# A nanobody against a bacterial alkylphosphonate uptake protein

The surface we are looking at belongs to a bacterial alkylphosphonate uptake protein. Our nanobody covers a lysine-rich loop and the neighboring strands, which offer leucine, valine and arginine side chains.

Here is the target: MIVKDSNGTALADGDSVLVIKDLKVKGTSVTLKRGTLCKNIRLTDDEELIECNVEKVKGLVLRTEFLKKA

And here is the starting binder: QVQLQESGGGLVQAGDSLRLSCAASGRTYSNIIMGWFRQAPGKEREFVAASDDDNIIKDSVKGRFTISRNNAKNTVYLQMNSLKPEDTAVYYCVATYAYPADGYPDPSEYQYWGQGTQVTVSS

Structure prediction before any mutation:
Amino acid sequence: MIVKDSNGTALADGDSVLVIKDLKVKGTSVTLKRGTLCKNIRLTDDEELIECNVEKVKGLVLRTEFLKKA
Amino acid sequence: QVQLQESGGGLVQAGDSLRLSCAASGRTYSNIIMGWFRQAPGKEREFVAASDDDNIIKDSVKGRFTISRNNAKNTVYLQMNSLKPEDTAVYYCVATYAYPADGYPDPSEYQYWGQGTQVTVSS
């Protein structure tokens, strides 16, 4: 299984990604703006999902279709 | 990876109430968004409610329908009061880990769908 960003670029643990759209996620209380940097990703066993830290929120799960490798 | 199981549908009279439940199982993370869509015969799927950090309810059912959630059980509920024949539809539980900020009414933005539960409201 290879986890890929929205452009088809492979992702790995420890990579950084950028949010490519303004997103609503549960747990942030705010809209995640396009261009937000998400550092130190961890792959999940779902190829569509990664876990990362975003701003003040740790362990946030995001959909790879909304991300690109930084 | 996420399985959604609806319950609580049935045949009721206009003016009655029903409570739909949906349990999520499989590998879930705490920031999963859950919600409800419905599809009446011959119509497209339409947004009913979502529970992200806020509770979002379709305007035409505000005051009659309420969404609530039990995070410990990964379960979302739709309380439907003062039911009308126009509420007749298959109700689908939906879930996703994110959507575009204005994307919540778009069914294509939801990753996971239940099998649906039939709600029939007779006059």
């Amino acid at each position: 299984m290879i986890v890929k960003d929205s452009n088809g670029t492979a992702l790995a643990d420890g990579d950084s990604v950028l949010v490519i759209k303004d997103l609503k996620v549960k747990g942030t209380s705010v809209t995640l703006k396009r261009g937000t940097l998400c550092k130190n990703i961890r792959l999940t066993d779902d190829e569509e999902l990664i876990e990362c830290n975003v701003e003040k929120v740790k362990g946030l799960v995001l959909r790879t279709e909304f991300l690109k490798k930084a | 990876q996420v399985q959604l199981q609806e319950s609580g549908g049935g045949l009721v009279q206009a003016g009655d109430s029903l409570r739909l439940s949906c349990a999520a199982s499989g590998r879930t993370y705490s920031n999963i968004i859950m919600g409800w869509f419905r599809q009446a015969p011959g119509k497209e799927r339409e947004f009913v409610a979502a529970s992200d950090d806020d509770n979002i309810i379709k305007d035409s059912v505000k005051g009659r329908f309420t969404i609530s959630r039990n995070n410990a059980k990964n379960t979302v509920y739709l309380q439907m009061n003062s039911l009308k024949p126009e509420d007749t539809a298959v109700y689908y539980c939906v879930a996703t880990y994110a959507y575009p900020a204005d994307g919540y009414p778009d069914p294509s933005e939801y990753q996971y769908w239940g099998q649906g539960t039939q709600v029939t409201v007779s006059s």

All structures and binding outcomes here are computed, not measured. Numbering runs sequentially along each chain, without an antibody scheme.

At the start, the binder's CDR1 lies against target Val61, CDR2 meets the target loop from Lys24 to Ser29, and CDR3 reaches target Lys21, Arg63 and Phe66. Each mutant carries script-chosen mutations in the best binder so far, which we call the template.

## Along the Lys24 loop and around Arg63

We begin with tyrosine 29 to aspartate, aspartate 52 to threonine and tyrosine 99 to arginine. Predicted binding drops sharply. In the template, binder Tyr29 rests on target Thr44 and Val61, while the other two residues lie against target Lys24. An arginine beside that lysine may be repelled, but the mutant has no reliable pose to inspect.

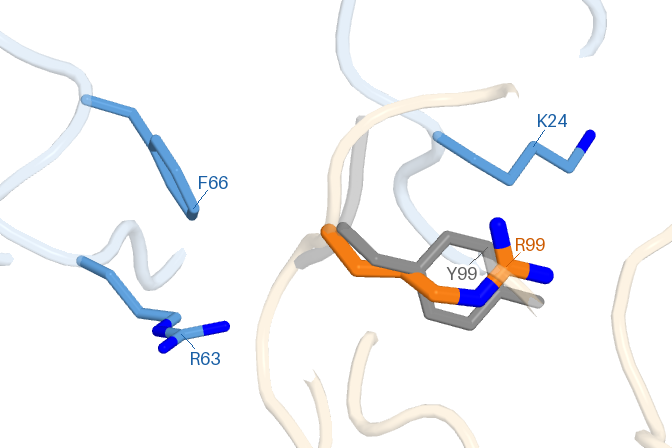
Tyrosine 99 to arginine, with the old side chain gray, the new one orange, and target Lys24, Arg63 and Phe66 blue. In every panel, a dashed line is a polar contact in that particular model; some don't hold up in repeat predictions, and the text doesn't count them.

Asparagine 31 to histidine, aspartate 53 to glutamate and alanine 101 to leucine: a probable impairment, by prediction. Binder His31 trades a hydrogen bond to the backbone of target Val61 for bonds to the backbone of Lys26 and Lys58. Binder Glu53 loses the aspartate's bonds to the target backbone from Gly27 to Ser29, perhaps because it is too long. Binder Leu101 keeps its backbone bond with target Asp22.

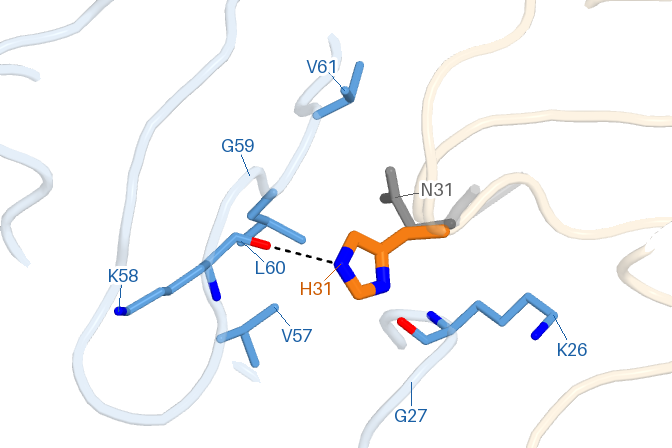
Asparagine 31 to histidine, near target Lys26, Lys58 and Val61.

The model says that threonine 96 to alanine, alanine 98 to leucine and tyrosine 99 to lysine greatly weaken the interface. Alanine lacks the hydroxyl with which binder Thr96 bonds to target Arg63, and lysine brings positive charge toward target Lys24. Either could matter, though the mutant's placement is uncertain.

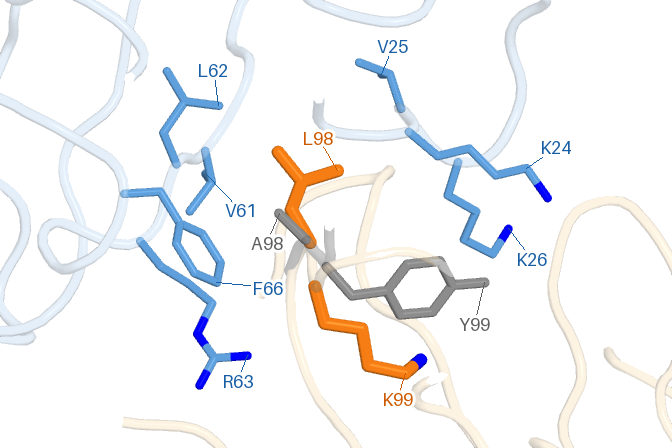
Alanine 98 to leucine and tyrosine 99 to lysine, near target Lys24, Arg63 and Phe66.

Once aspartate 53 to glycine, alanine 98 to isoleucine and glutamate 109 to leucine are introduced, we have a weaker predicted binder. Its Ile98 adds contact with target Leu23 and Arg63, but its Gly53 only grazes the target loop. The lost hydrogen bonds there may outweigh the added packing.

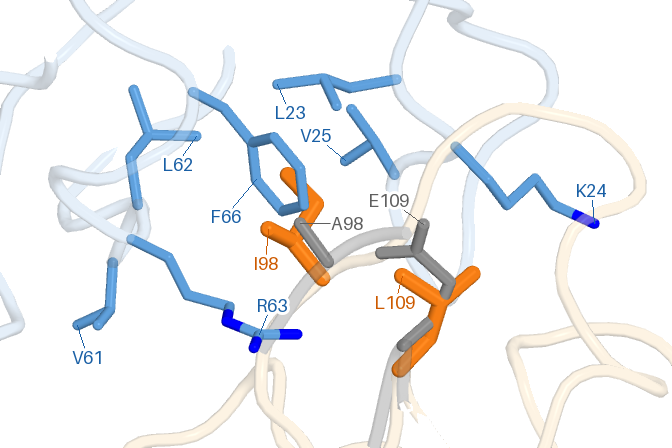
Alanine 98 to isoleucine and glutamate 109 to leucine, near target Leu23, Arg63 and Phe66.

## The strands around Val61

With asparagine 31 to glutamate, proline 100 to tryptophan and glutamine 111 to tryptophan, the binder is predicted to grip far worse. The template's Pro100 sits against target Lys21 and Phe66, and its Gln111 against target Arg63. Bulky rings may not fit there, although no dependable pose confirms this.

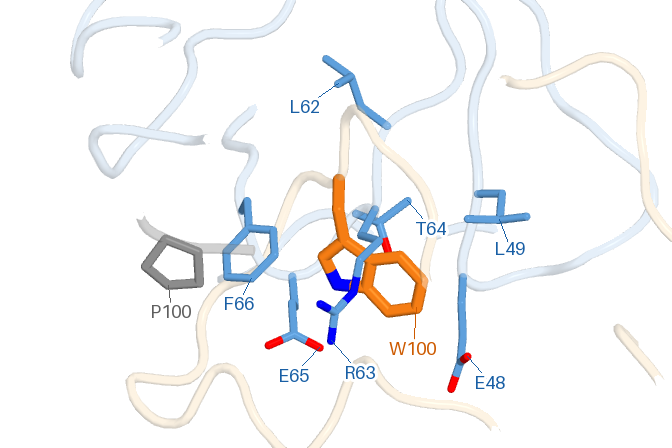
Proline 100 to tryptophan, laid onto the template's pose near target Arg63, Glu65 and Phe66.

Given asparagine 31 to phenylalanine, isoleucine 32 to aspartate and glutamine 111 to aspartate, computed binding falls steeply. No convincing complex emerges. A phenyl ring cannot replace the hydrogen bond from binder Asn31 to the backbone of target Val61, which is one plausible cost.

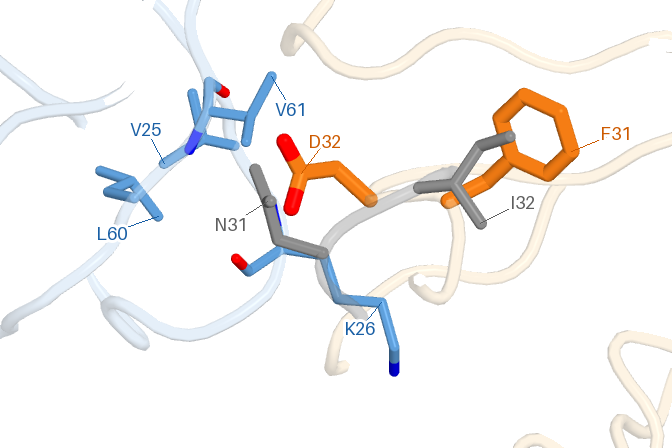
Asparagine 31 to phenylalanine and isoleucine 32 to aspartate, laid onto the template's pose near target Lys26 and Val61.

Isoleucine 33 to aspartate, alanine 98 to glutamate and glutamate 109 to tyrosine: a large predicted impairment. Binder Ile33 touches target Val25 in the template, and a charge may suit that greasy contact poorly. Without a trustworthy pose, we cannot tell how the other two mutations meet target Arg63.

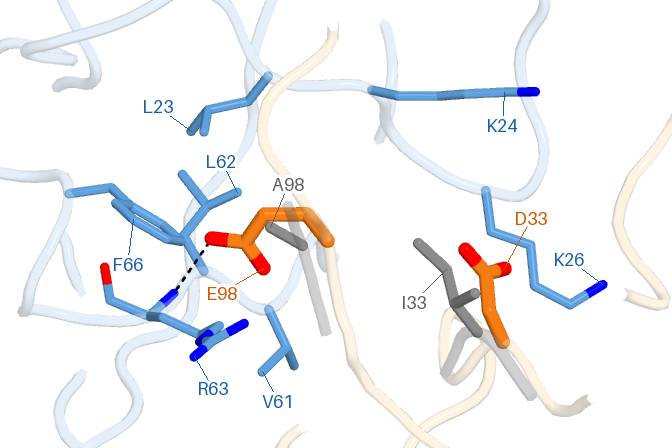
Alanine 98 to glutamate and isoleucine 33 to aspartate, near target Lys24, Lys26 and Arg63.

According to the model, tyrosine 97 to glutamate, tyrosine 99 to methionine and glutamate 109 to histidine severely weaken the interface. Binder Tyr97 normally covers target Leu49 and Val61, a hydrophobic patch unlikely to welcome a carboxylate. The mutant's own contacts remain unresolved.

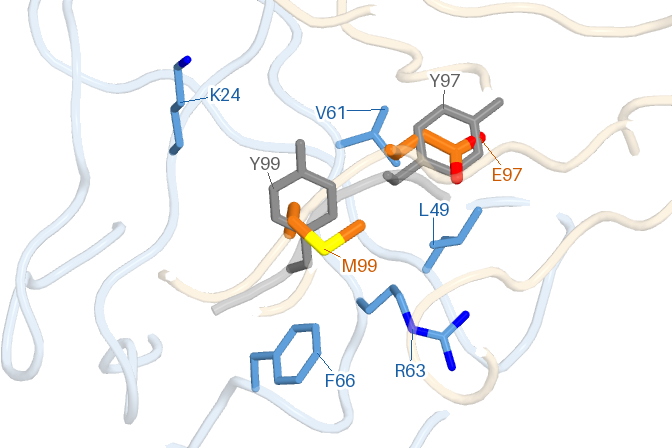
Tyrosine 99 to methionine and tyrosine 97 to glutamate, near target Lys24, Leu49 and Val61.

## The loop from Lys21 to Ser29

Once we introduce aspartate 53 to tryptophan, tyrosine 99 to leucine and alanine 101 to glutamate, the modelled binder becomes much weaker. Its Trp53 leans on target Gly27 through Ser29 without the aspartate's hydrogen bonds. Its Leu99 keeps the backbone bond with target Lys24 but packs against Phe66 instead. Its Glu101 loses the backbone bond with target Asp22, possibly through charge repulsion.

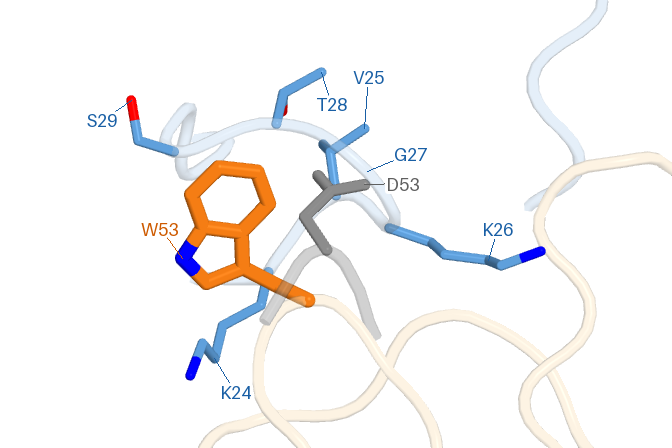
Aspartate 53 to tryptophan, beside target Lys24 through Ser29.

With isoleucine 32 to leucine, proline 100 to glutamate and glutamate 109 to glutamine, the binder is expected to grip better. Its Glu100 preserves contact with target Lys21 and Phe66 and adds a salt bridge to that lysine. Its Gln109 still bonds through its backbone to target Arg63, but no longer puts negative charge near target Glu65. Binder Leu32, like the isoleucine, hardly reaches target Lys26. Better charge matching probably outweighs a few contacts lost elsewhere, though we cannot divide the credit. This mutant becomes the template.

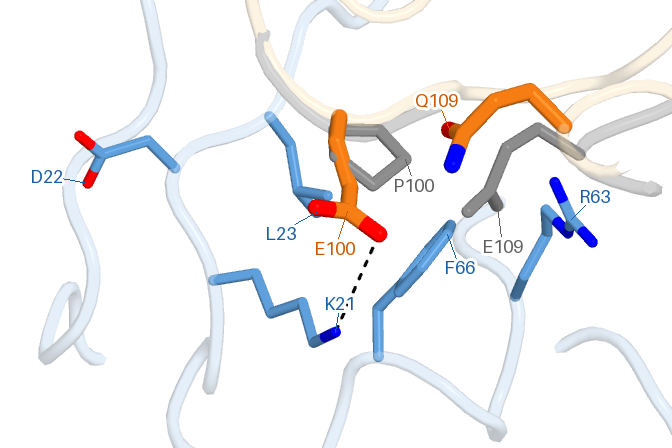
Proline 100 to glutamate and glutamate 109 to glutamine, near target Lys21, Arg63 and Phe66.

Given tyrosine 29 to arginine, aspartate 53 to serine and glutamate 100 to methionine, predicted binding drops far below the new template's. In that template, binder Asp53 forms a salt bridge with target Lys24, as binder Glu100 does with Lys21. Both disappear, and new bridges from binder Arg29 to target Asp45 and Glu51 apparently cannot compensate.

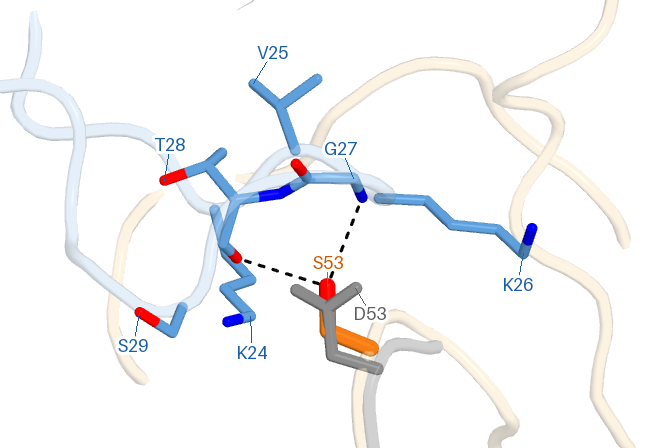
Aspartate 53 to serine, beside target Lys24, Gly27 and Thr28.

Tyrosine 29 to aspartate, leucine 32 to proline and tyrosine 99 to tryptophan: a major computed impairment. Binder Trp99 retains the contacts with target Lys24, but binder Asp29 lets go of target Val61. The binder's unchanged Asn31 also loses its bond to that valine, so the proline may be reshaping CDR1.

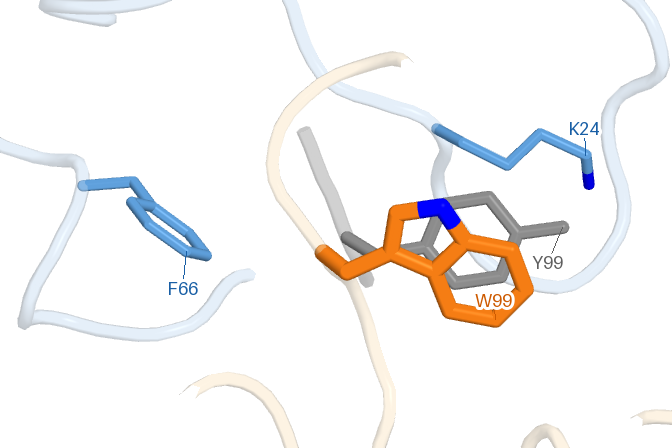
Tyrosine 99 to tryptophan, with target Lys24 and Phe66.

The model says that leucine 32 to glutamine, tyrosine 99 to arginine and tyrosine 112 to asparagine weaken the interface greatly. Binder Arg99 keeps the tyrosine's contacts with target Lys24, and the other two positions scarcely engage the target to begin with. Binder Asp53 and Ala98 lose packing against target Lys24 and Phe66, respectively, but that hardly explains so large a fall.

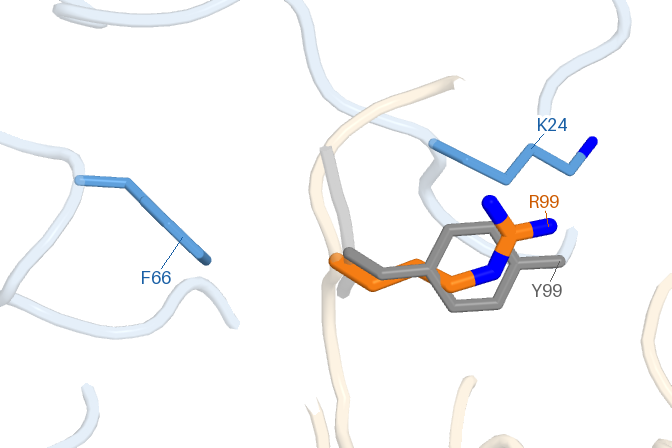
Tyrosine 99 to arginine, with target Lys24 and Phe66.

Once threonine 28 to isoleucine, aspartate 53 to tryptophan and glutamine 109 to aspartate are in place, we get a far weaker predicted binder. Its position 28 makes no lasting contact either way. Its Trp53 gives up the salt bridge to target Lys24 and the hydrogen bond to Gly27, a likely cost. Its Asp109 keeps the backbone bond to target Arg63 but brings back a negative charge.

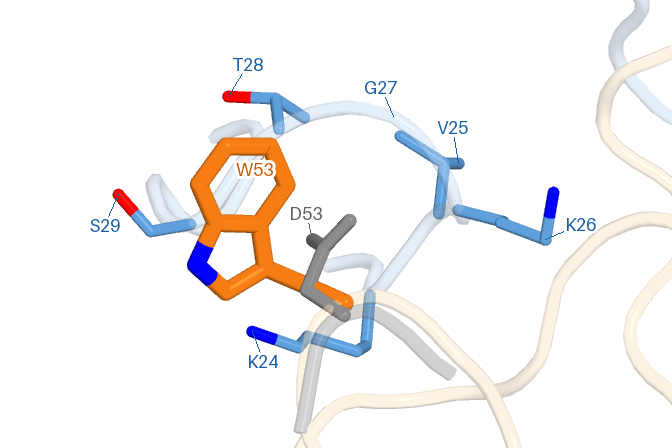
Aspartate 53 to tryptophan, near target Lys24, Gly27 and Ser29.

## The side chains of Lys24 and Arg63

With aspartate 52 to glutamate, alanine 98 to aspartate and alanine 101 to glutamine, the modelled binder grips better. Its longer Glu52 forms a salt bridge with target Lys24. Its Asp98 forms another with target Arg63 and also bonds to that residue's backbone. Its Gln101 holds on to target Asp22 while reaching Thr31. Pairing acids with these basic residues plausibly helps, although no mutation is tested alone. We carry all three forward in the template.

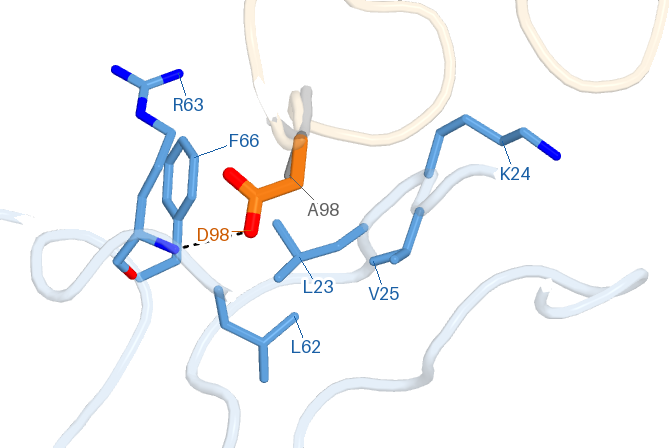
Alanine 98 to aspartate, near target Arg63 and Phe66.

Given aspartate 53 to phenylalanine, tyrosine 97 to tryptophan and glutamate 100 to asparagine, expected binding plunges. The mutations remove acids paired with target Lys24 and Lys21, and enlarge the ring over target Leu49 and Val61. Any of these could contribute, since the mutant cannot be placed reliably.

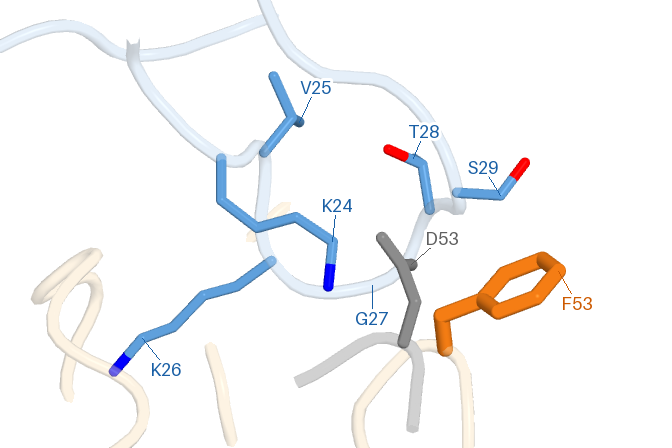
Aspartate 53 to phenylalanine, beside target Lys24 through Ser29.

## The whole interface

The best design combines isoleucine 32 to leucine, aspartate 52 to glutamate, alanine 98 to aspartate, proline 100 to glutamate, alanine 101 to glutamine and glutamate 109 to glutamine. Its interface is confidently modelled, and it is predicted to bind better than the starting nanobody.

Here is its sequence: QVQLQESGGGLVQAGDSLRLSCAASGRTYSNLIMGWFRQAPGKEREFVAASEDDNIIKDSVKGRFTISRNNAKNTVYLQMNSLKPEDTAVYYCVATYDYEQDGYPDPSQYQYWGQGTQVTVSS

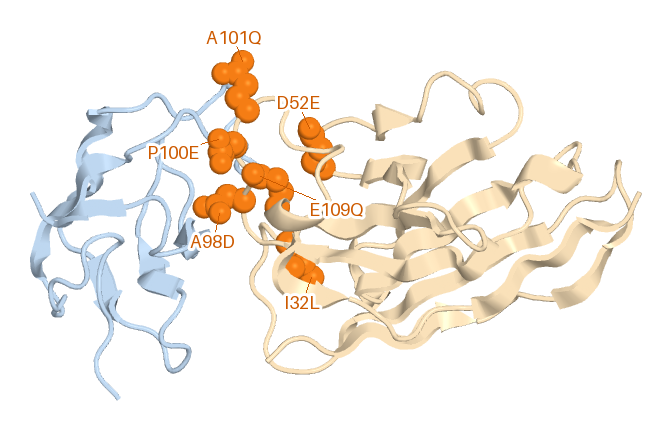
The final complex, with the target pale blue, the binder pale orange and the side chains that differ from the start as orange spheres.

So what does this target want? The predictions favor well-placed acids facing its basic residues: binder Glu100 at target Lys21, binder Glu52 and Asp53 at target Lys24, and binder Asp98 at target Arg63. They also favor neutral glutamines at binder positions 101 and 109, near the target's acidic Asp22 and Glu65.

Around those charges, they favor keeping binder Tyr29 and Tyr97 over target Val61, binder Asn31 bonded to that valine's backbone, and binder Tyr99 against target Lys24. They argue against putting charge on the hydrophobic contacts, and against replacing binder Asn31, Asp53 or Tyr99. Every mutant that replaces one of those is predicted to bind worse, though always in the company of other mutations.